Target, a polymer-forming cytoskeletal protein from Bdellovibrio bacteriovorus: MFTKDTIVINEGASVTAQIEADTIVISGRVEGNLFARRRVIMHPPAIFKGTVTSPSLRIDEGVVFEARPTCLSLRQRTLSIRNSP

Starting binder, a nanobody (VHH) of 123 residues: QVQLQESGGGLVQAGGSLRVSCAASGRTLDDYLVAWFRQAPGKEREFLAAMRGGFIEFYGDSVRGRFTISRDYAKNSVDLQLDGLRPEDTAVYYCAAASTVELWSRVYAYDYWGQGTQVTVSS

Predicted starting complex, target first:
């Protein structure tokens, strides 16, 4: 199945989530795991803490990016944002 | 329980724009994933876009770059801006709401549906 879906996390957002899509665009605060089949793009004033799995990652100037250690689990109230089983 | 009412449909010439609105009564939409689908005659409902909490936007493949979803807090609505309309965009546009963000493009994920608003795009 070939879908080219996009998820956008705008300024003002503060989410803890696992996110899966073809393209993920972040301008807000996100903690969690990103799984992008095509690309992740981060724009200021984004603050990201966690992991990114993606063939392409673009982090614009002014973004705060902090990798989370792999032994940590996500907190409760974590959203699971995915479109496939 | 939330009740959804679409508005803003109508007749527009190709290349034109329309804004459709999904208003809710009973509860704020911020706790829901609110989506727009459309259905042309003889076709299945097609996912267009969805929004959660005013800040998280979801877009399907078919309308890339032409449609923009947004939250209007004053009207307690989730709106879809339809730009660059073409005759093939002619359909009934439906609003839907779900309590989860999983399977966000699937009809089955949505528990509440509006009655739809007709959008007709002429040549």
């Amino acid at each position: 199945m070939f879908t080219k879906d996009t998820i956008v996390i705008n300024e003002g957002a503060s989410v803890t989530a696992q996110i899966e899509a073809d393209t993920i665009v972040i301008s807000g605060r996100v903690e969690g795991n990103l799984f992008a089949r095509r690309r992740v793009i981060m724009h200021p004033p984004a603050i990201f803490k966690g992991t990114v799995t993606s063939p392409s990652l673009r982090i614009d100037e002014g973004v705060v990016f902090e990798a989370r250690p792999t032994c940590l689990s996500l907190r409760q109230r974590t959203l699971s944002i995915r479109n496939s089983p | 329980q939330v009740q959804l009412q679409e508005s803003g449909g109508g007749l527009v010439q190709a290349g034109g724009s329309l804004r459709v609105s999904c208003a809710a009564s009973g509860r704020t939409l911020d706790d829901y994933l609110v989506a727009w689908f459309r259905q042309a005659p003889g076709k299945e409902r097609e996912f267009l876009a969805a929004m959660r909490g005013g800040f998280i936007e979801f877009y399907g493949d078919s309308v890339r770059g032409r449609f923009t979803i947004s939250r209007d807090y004053a009207k307690n609505s989730v709106d879809l801006q339809l730009d660059g309309l073409r005759p093939e965009d002619t359909a009934v546009y439906y609003c839907a709401a779900a309590s989860t963000v999983e399977l966000w493009s699937r009809v089955y994920a949505y528990d509440y549906w509006g009655q739809g608003t007709q959008v007709t795009v002429s040549s």

The site had two parts, with residues numbered sequentially along each chain. The nanobody's CDR2 ran alongside the target strand from Thr6 to Ile9 and the loop after it, pairing backbone to backbone with Thr6, Val8 and Asn10. CDR3 lay against the target's C-terminal stretch, Ser80 to Pro85, and also reached Asp5 and Ile7. Framework residues Asp61 and Arg64 sat near target Lys4. All structures and changes in binding described here were computed, and none was checked by experiment.

Each variant was compared with the baseline, the best design up to that point. The first, E102D, shortened a CDR3 glutamate that hydrogen-bonded to and rested against target Ser80. Predicted affinity fell sharply. Asp102 held no steady contact, and packing was also lost between binder Leu103 and target Ser84 and between binder Ile56 and target Ile9. Aspartate keeps the charge but is one methylene shorter, so the problem was probably reach.

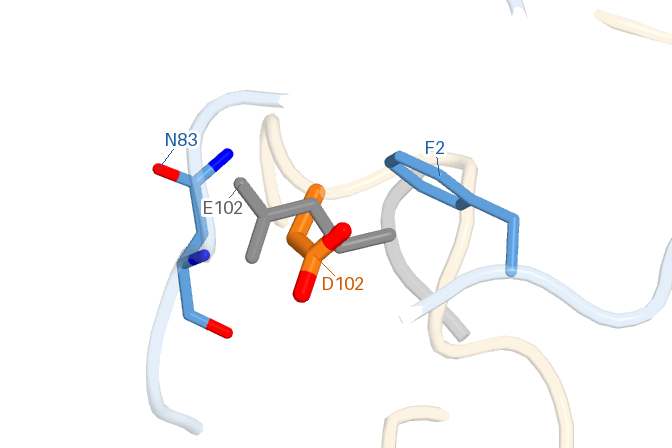
E102D near target Phe2 and Asn83, with the old binder laid onto the new pose; in the close-ups, the old side chain is gray, the new one orange and target residues blue. Here and below, any dashes link polar atoms that lie close in one sampled model; the text goes by what most predictions agree on, which may be fewer bonds.

F55L replaced a CDR2 phenylalanine that paired its backbone with target Asn10 and packed against Gly12 and Ala13. This variant outperformed the starting design in silico and became the baseline. Leu55 kept those contacts and added a hydrogen bond from its backbone to Asn10, although binder Ile56 left target Ile9. A smaller hydrophobic side chain may fit this loop more comfortably, letting the main chain settle against Asn10.

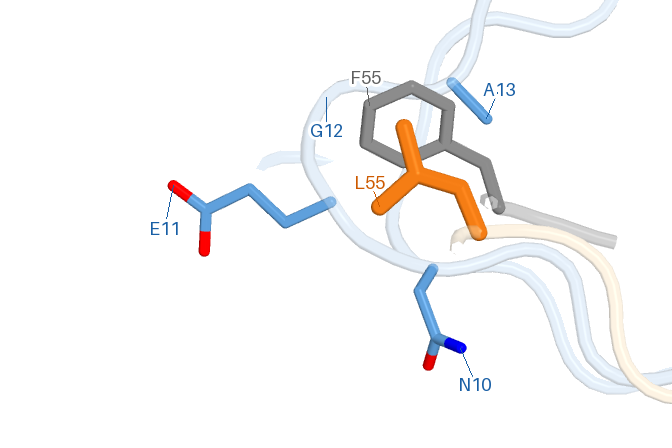
F55L beside target Asn10, Glu11, Gly12 and Ala13.

E57P altered the middle of the CDR2 strand, where Glu57 paired with the backbone of target Val8 and hydrogen-bonded to Asn10. The calculation strongly disfavored it, and no reliable binding geometry emerged. Proline lacks both the amide hydrogen used in strand pairing and a polar side chain, so it probably gave up both interactions.

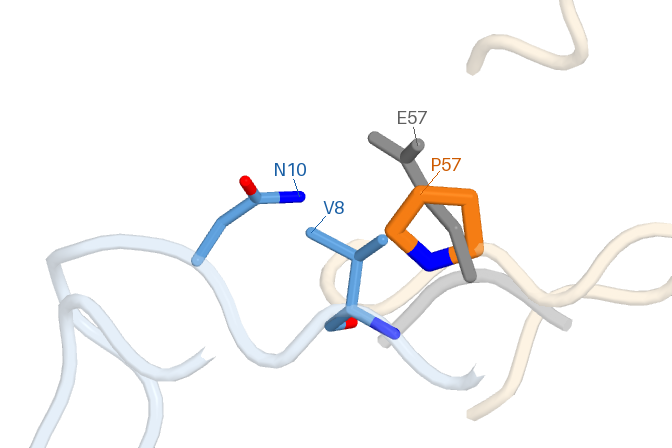
E57P with target Val8 and Asn10, the variant laid onto the earlier design's pose.

Next door, I56P replaced an isoleucine that touched target Val15 in the baseline. Predicted affinity decreased steeply, and the nanobody could not be placed with confidence. Although Ile56 made no hydrogen bond to the target, it sat between residues that did. Proline's ring may have distorted that stretch of backbone while also removing hydrophobic bulk.

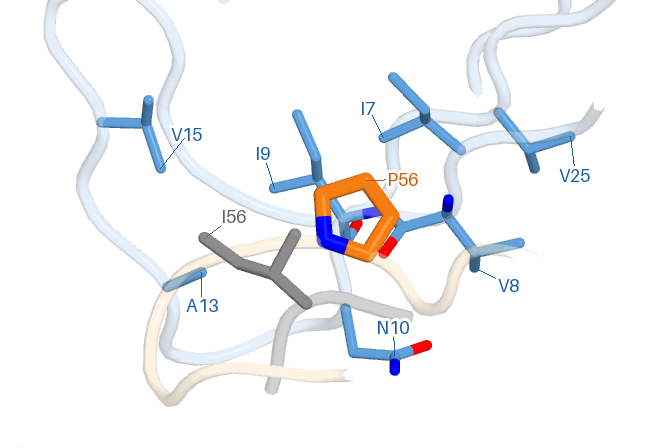
I56P with target Ile7 to Asn10, Ala13, Val15 and Val25, the variant laid onto the earlier design's pose.

E57S put a small polar residue in place of the glutamate that bonded to target Val8 and Asn10. The variant was inferior by the score. Ser57 nevertheless kept both interactions, while binder Ile56 regained target Ile9 and binder Trp104 lost its packing on target Arg82. These contacts do not clearly explain the decline, though glutamate's length or charge may have contributed something that a hydroxyl could not.

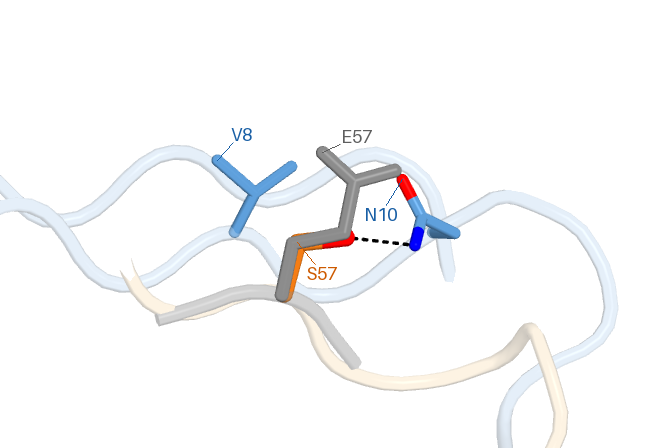
E57S beside target Val8 and Asn10.

Y59F removed the hydroxyl from a CDR2 tyrosine whose contact in the baseline was a backbone pairing with target Thr6. It underperformed by a wide margin in silico and gave no trustworthy pose. Phenylalanine can make the same backbone bond, so the contacts leave this unexplained. The hydroxyl may have helped to hold the nanobody's own structure in shape.

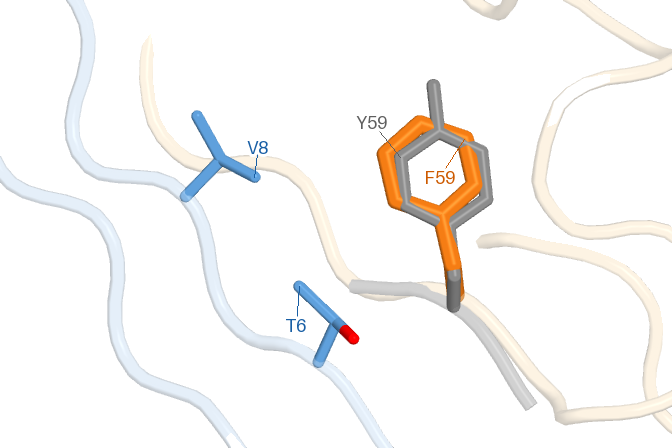
Y59F beside target Thr6 and Val8.

With E57V, the glutamate facing target Val8 and Asn10 became a branched hydrophobic residue. Predicted affinity dropped heavily, and the modelled placement was uncertain. Valine generally suits strands, but its side chain cannot hydrogen-bond to Asn10. Since serine had preserved the pose at a smaller cost, polarity seemed to matter here.

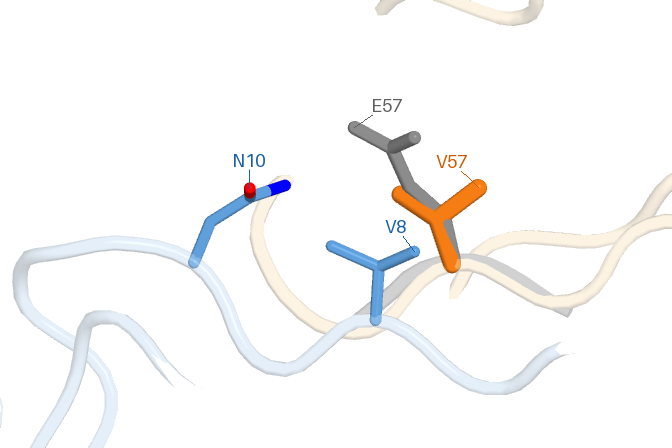
E57V beside target Val8 and Asn10.

F58L changed the CDR2 phenylalanine that packed against target Ile7 and Ile81, linking the two parts of the site. The variant was far inferior by the score. Leu58 still touched Ile7 but no longer reached Ile81, suggesting that the breadth of the ring was needed to cover both. The same substitution had been favored at position 55, where the binder faced a glycine and an alanine.

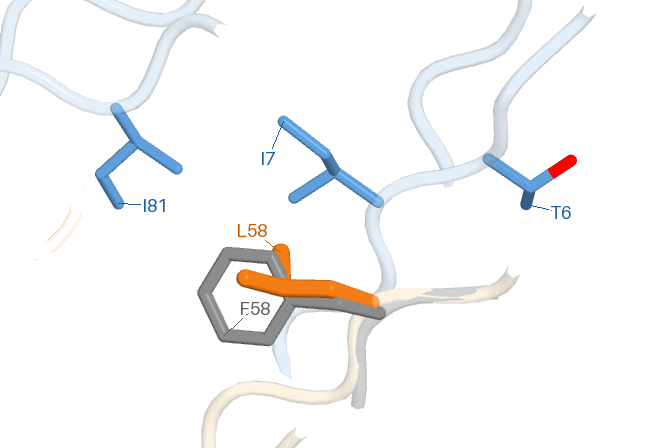
F58L beside target Thr6, Ile7 and Ile81.

L55G removed the side chain that lay on target Gly12 and Ala13, at a position whose backbone bonded to Asn10. It was strongly disfavored by the calculation. Gly55 retained the main-chain pairing with Asn10 but lost the additional hydrogen bond and the packing on the loop. Elsewhere, binder Trp104 left target Arg82, binder Arg64 moved away from target Lys4, and binder Ile56 regained target Ile9. Position 55 apparently needed some hydrophobic bulk, and glycine's flexibility may have added to the cost.

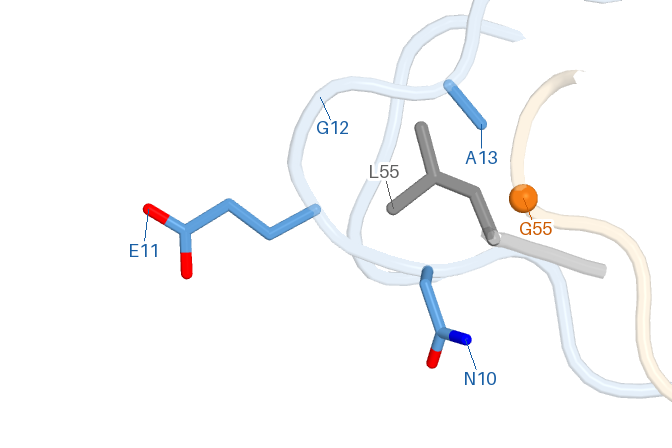
L55G beside target Asn10, Glu11, Gly12 and Ala13.

In CDR3, V101P replaced a valine that rested on target Leu79 and Ile81. Predicted affinity fell. Pro101 made no lasting contact, binder Leu103 lost its backbone pairing with target Arg82 and its packing on Ser84, and binder Phe58 came off target Ile81. Binder Ile56 did recover target Ile9. The spread of the losses suggested that valine helped seat CDR3 on the target's C-terminal stretch.

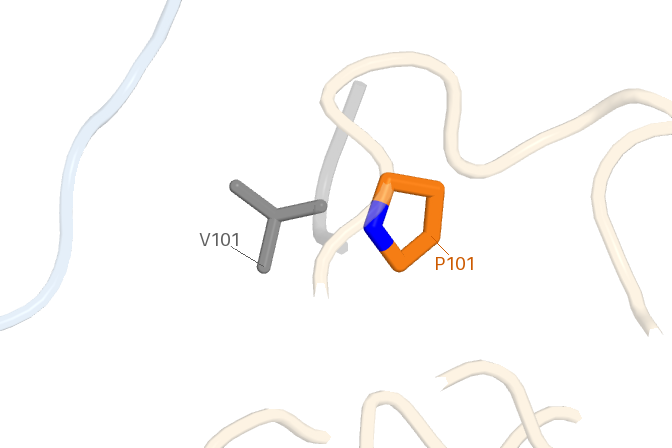
V101P, with the old binder laid onto the new pose and no target residue close enough to be drawn.

E102Q neutralized a glutamate that, in this baseline, only grazed target Ser80 and Arg82. Predicted affinity was essentially unchanged, and the baseline stayed. Gln102 brushed the same residues, while binder Arg64 was no longer close to the like charge of target Lys4. Set beside the earlier aspartate variant, this suggested that length mattered more than charge at position 102, though such light contacts say little about why.

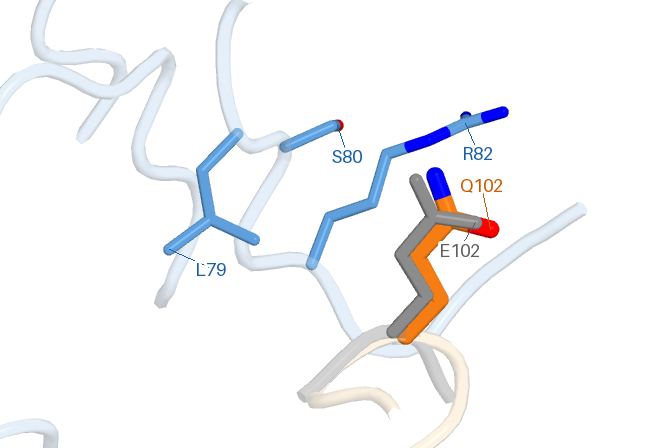
E102Q beside target Leu79, Ser80 and Arg82.

V101Q offered a longer, polar side chain in place of the valine on target Leu79 and Ile81. It underperformed the baseline in silico. Gln101 found no stable partner, the backbone pairing of binder Leu103 with target Arg82 was lost again, and binder Arg64 moved away from target Lys4. An amide is a poor match for this hydrophobic patch. Together with the proline result, this pointed to a preference for a compact nonpolar residue that leaves the backbone free to extend.

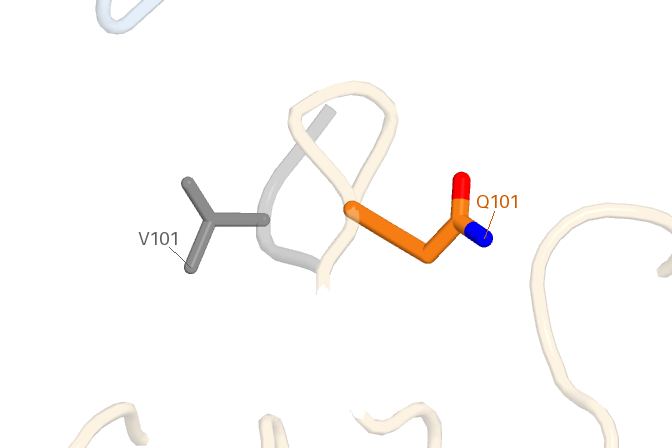
V101Q, with the old binder laid onto the new pose and no target residue near enough to be shown.

Y59L exchanged the tyrosine paired with target Thr6 for an aliphatic residue. A large decrease in predicted affinity followed, with no dependable model of the complex. Like phenylalanine, leucine lacks the hydroxyl, and hydrophobic character alone appeared insufficient at this position.

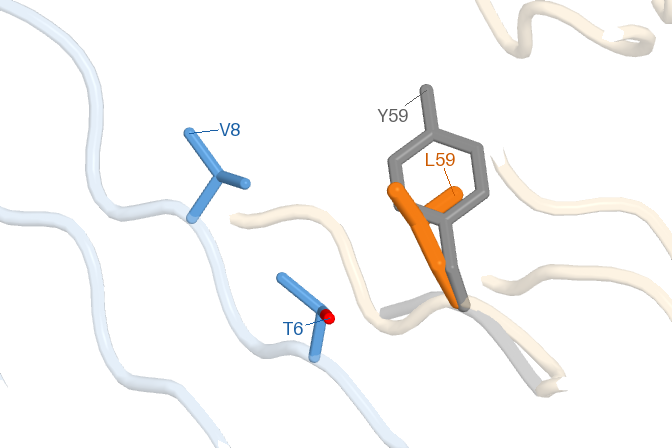
Y59L with target Thr6 and Val8, the variant laid onto the earlier design's pose.

E57F placed an aromatic ring where glutamate bonded to target Val8 and Asn10. The calculation heavily disfavored the variant, and the pose shifted. Phe57 packed on target Ile7 instead. Binder Gly54 took over the backbone pairing with Asn10, while binder Leu55 left Asn10 and Gly12 for target Ile9 and Val15. The strand seemed to have slipped out of register, perhaps to bury a ring that could not bond to Asn10. The new hydrophobic contacts did not make up for the original pairing.

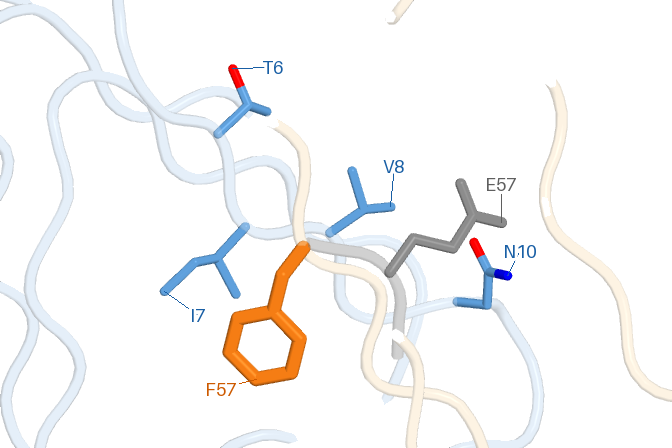
E57F beside target Thr6, Ile7, Val8 and Asn10.

Y59W enlarged the ring on the residue paired with target Thr6. Predicted affinity fell steeply, and the binding geometry was left unresolved. Smaller and larger replacements had now fared alike, consistent with a need for tyrosine's particular shape and hydroxyl, although its backbone contact could not account for that preference.

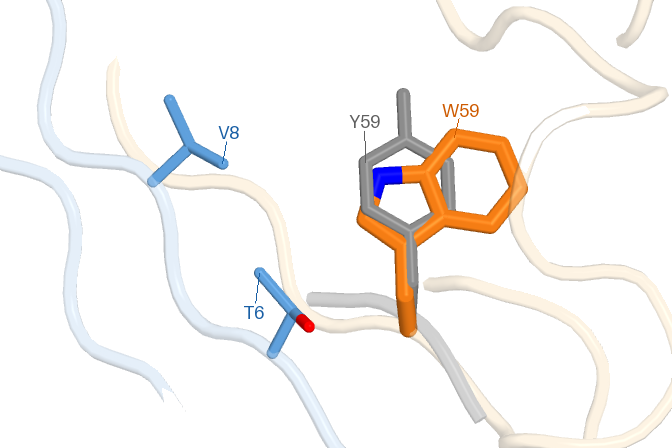
Y59W with target Thr6 and Val8, the variant laid onto the earlier design's pose.

W104F reduced the CDR3 tryptophan that packed on target Asp5, Ile7, Arg82 and Asn83 and hydrogen-bonded through its backbone to Asn83. The variant was much inferior by the score. Phe104 kept Asp5 and Ile7 but lost its hold on Arg82 and Asn83, including the hydrogen bond. The larger indole was probably needed to span both target segments at once.

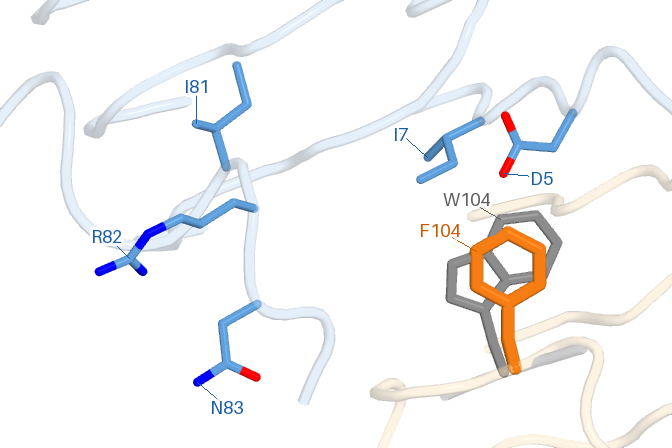
W104F beside target Asp5, Ile7, Ile81, Arg82 and Asn83.

L103N put an amide in place of a CDR3 leucine that paired its backbone with target Arg82 and lay against Asn83, Ser84 and Pro85. Predicted affinity rose, making this the new baseline. Asn103 preserved the Arg82 pairing and traded the packing for hydrogen bonds to the backbone and side chain of Ser84. Binder Arg106 also bonded to the Ser84 backbone, and binder Ile56 returned to target Ile9. This largely polar stretch was probably better served by a hydrogen-bonding partner than by a hydrophobic cover.

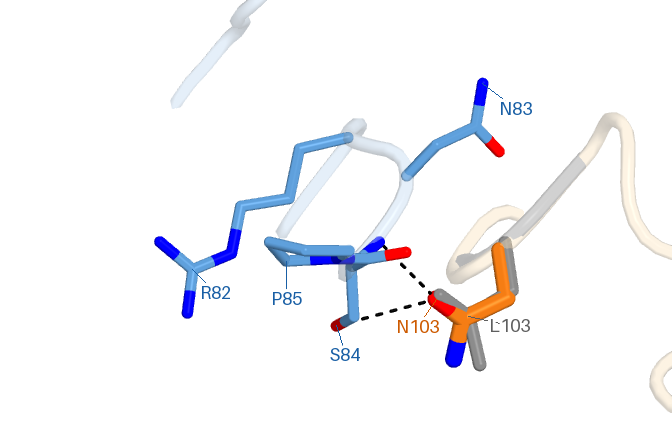
L103N beside target Arg82, Asn83, Ser84 and Pro85.

The best design overall carried F55L+L103N. It outperformed the starting nanobody in silico, and its interface was predicted with confidence.

Final sequence: QVQLQESGGGLVQAGGSLRVSCAASGRTLDDYLVAWFRQAPGKEREFLAAMRGGLIEFYGDSVRGRFTISRDYAKNSVDLQLDGLRPEDTAVYYCAAASTVENWSRVYAYDYWGQGTQVTVSS

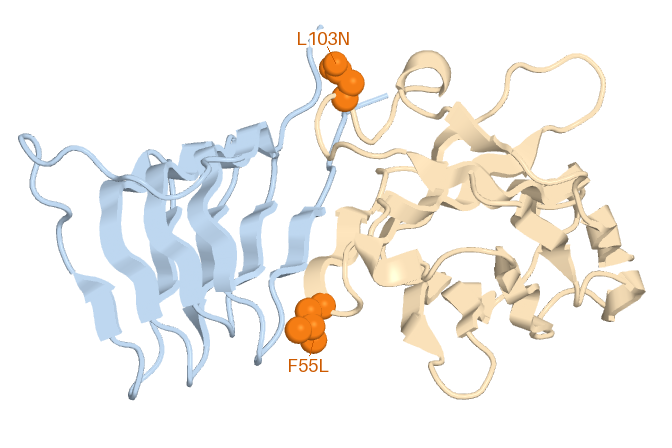
The whole final complex, with the target in pale blue, the binder in pale orange and the side chains that differ from the start as orange spheres.

For this target, the predictions favored a CDR2 strand held in register, with binder positions 55, 57 and 59 paired to target Asn10, Val8 and Thr6. Along that strand they favored a medium hydrophobic side chain, leucine, at 55 against target Gly12 and Ala13, isoleucine at 56, glutamate at 57 to bond with target Asn10, and tyrosine at 59. Binder Phe58 and Trp104 supplied the broad rings that joined target Ile7 to the C-terminal stretch. In CDR3, the calculations preferred a compact valine at 101 against target Ile81, the length of glutamate or glutamine at 102, and asparagine at 103 to bond with target Ser84. They weighed against proline at 56, 57 or 101, glycine at 55, hydrophobic or short residues at 57, glutamine at 101, aspartate at 102, smaller side chains at 58 and 104, and every replacement tried for Tyr59.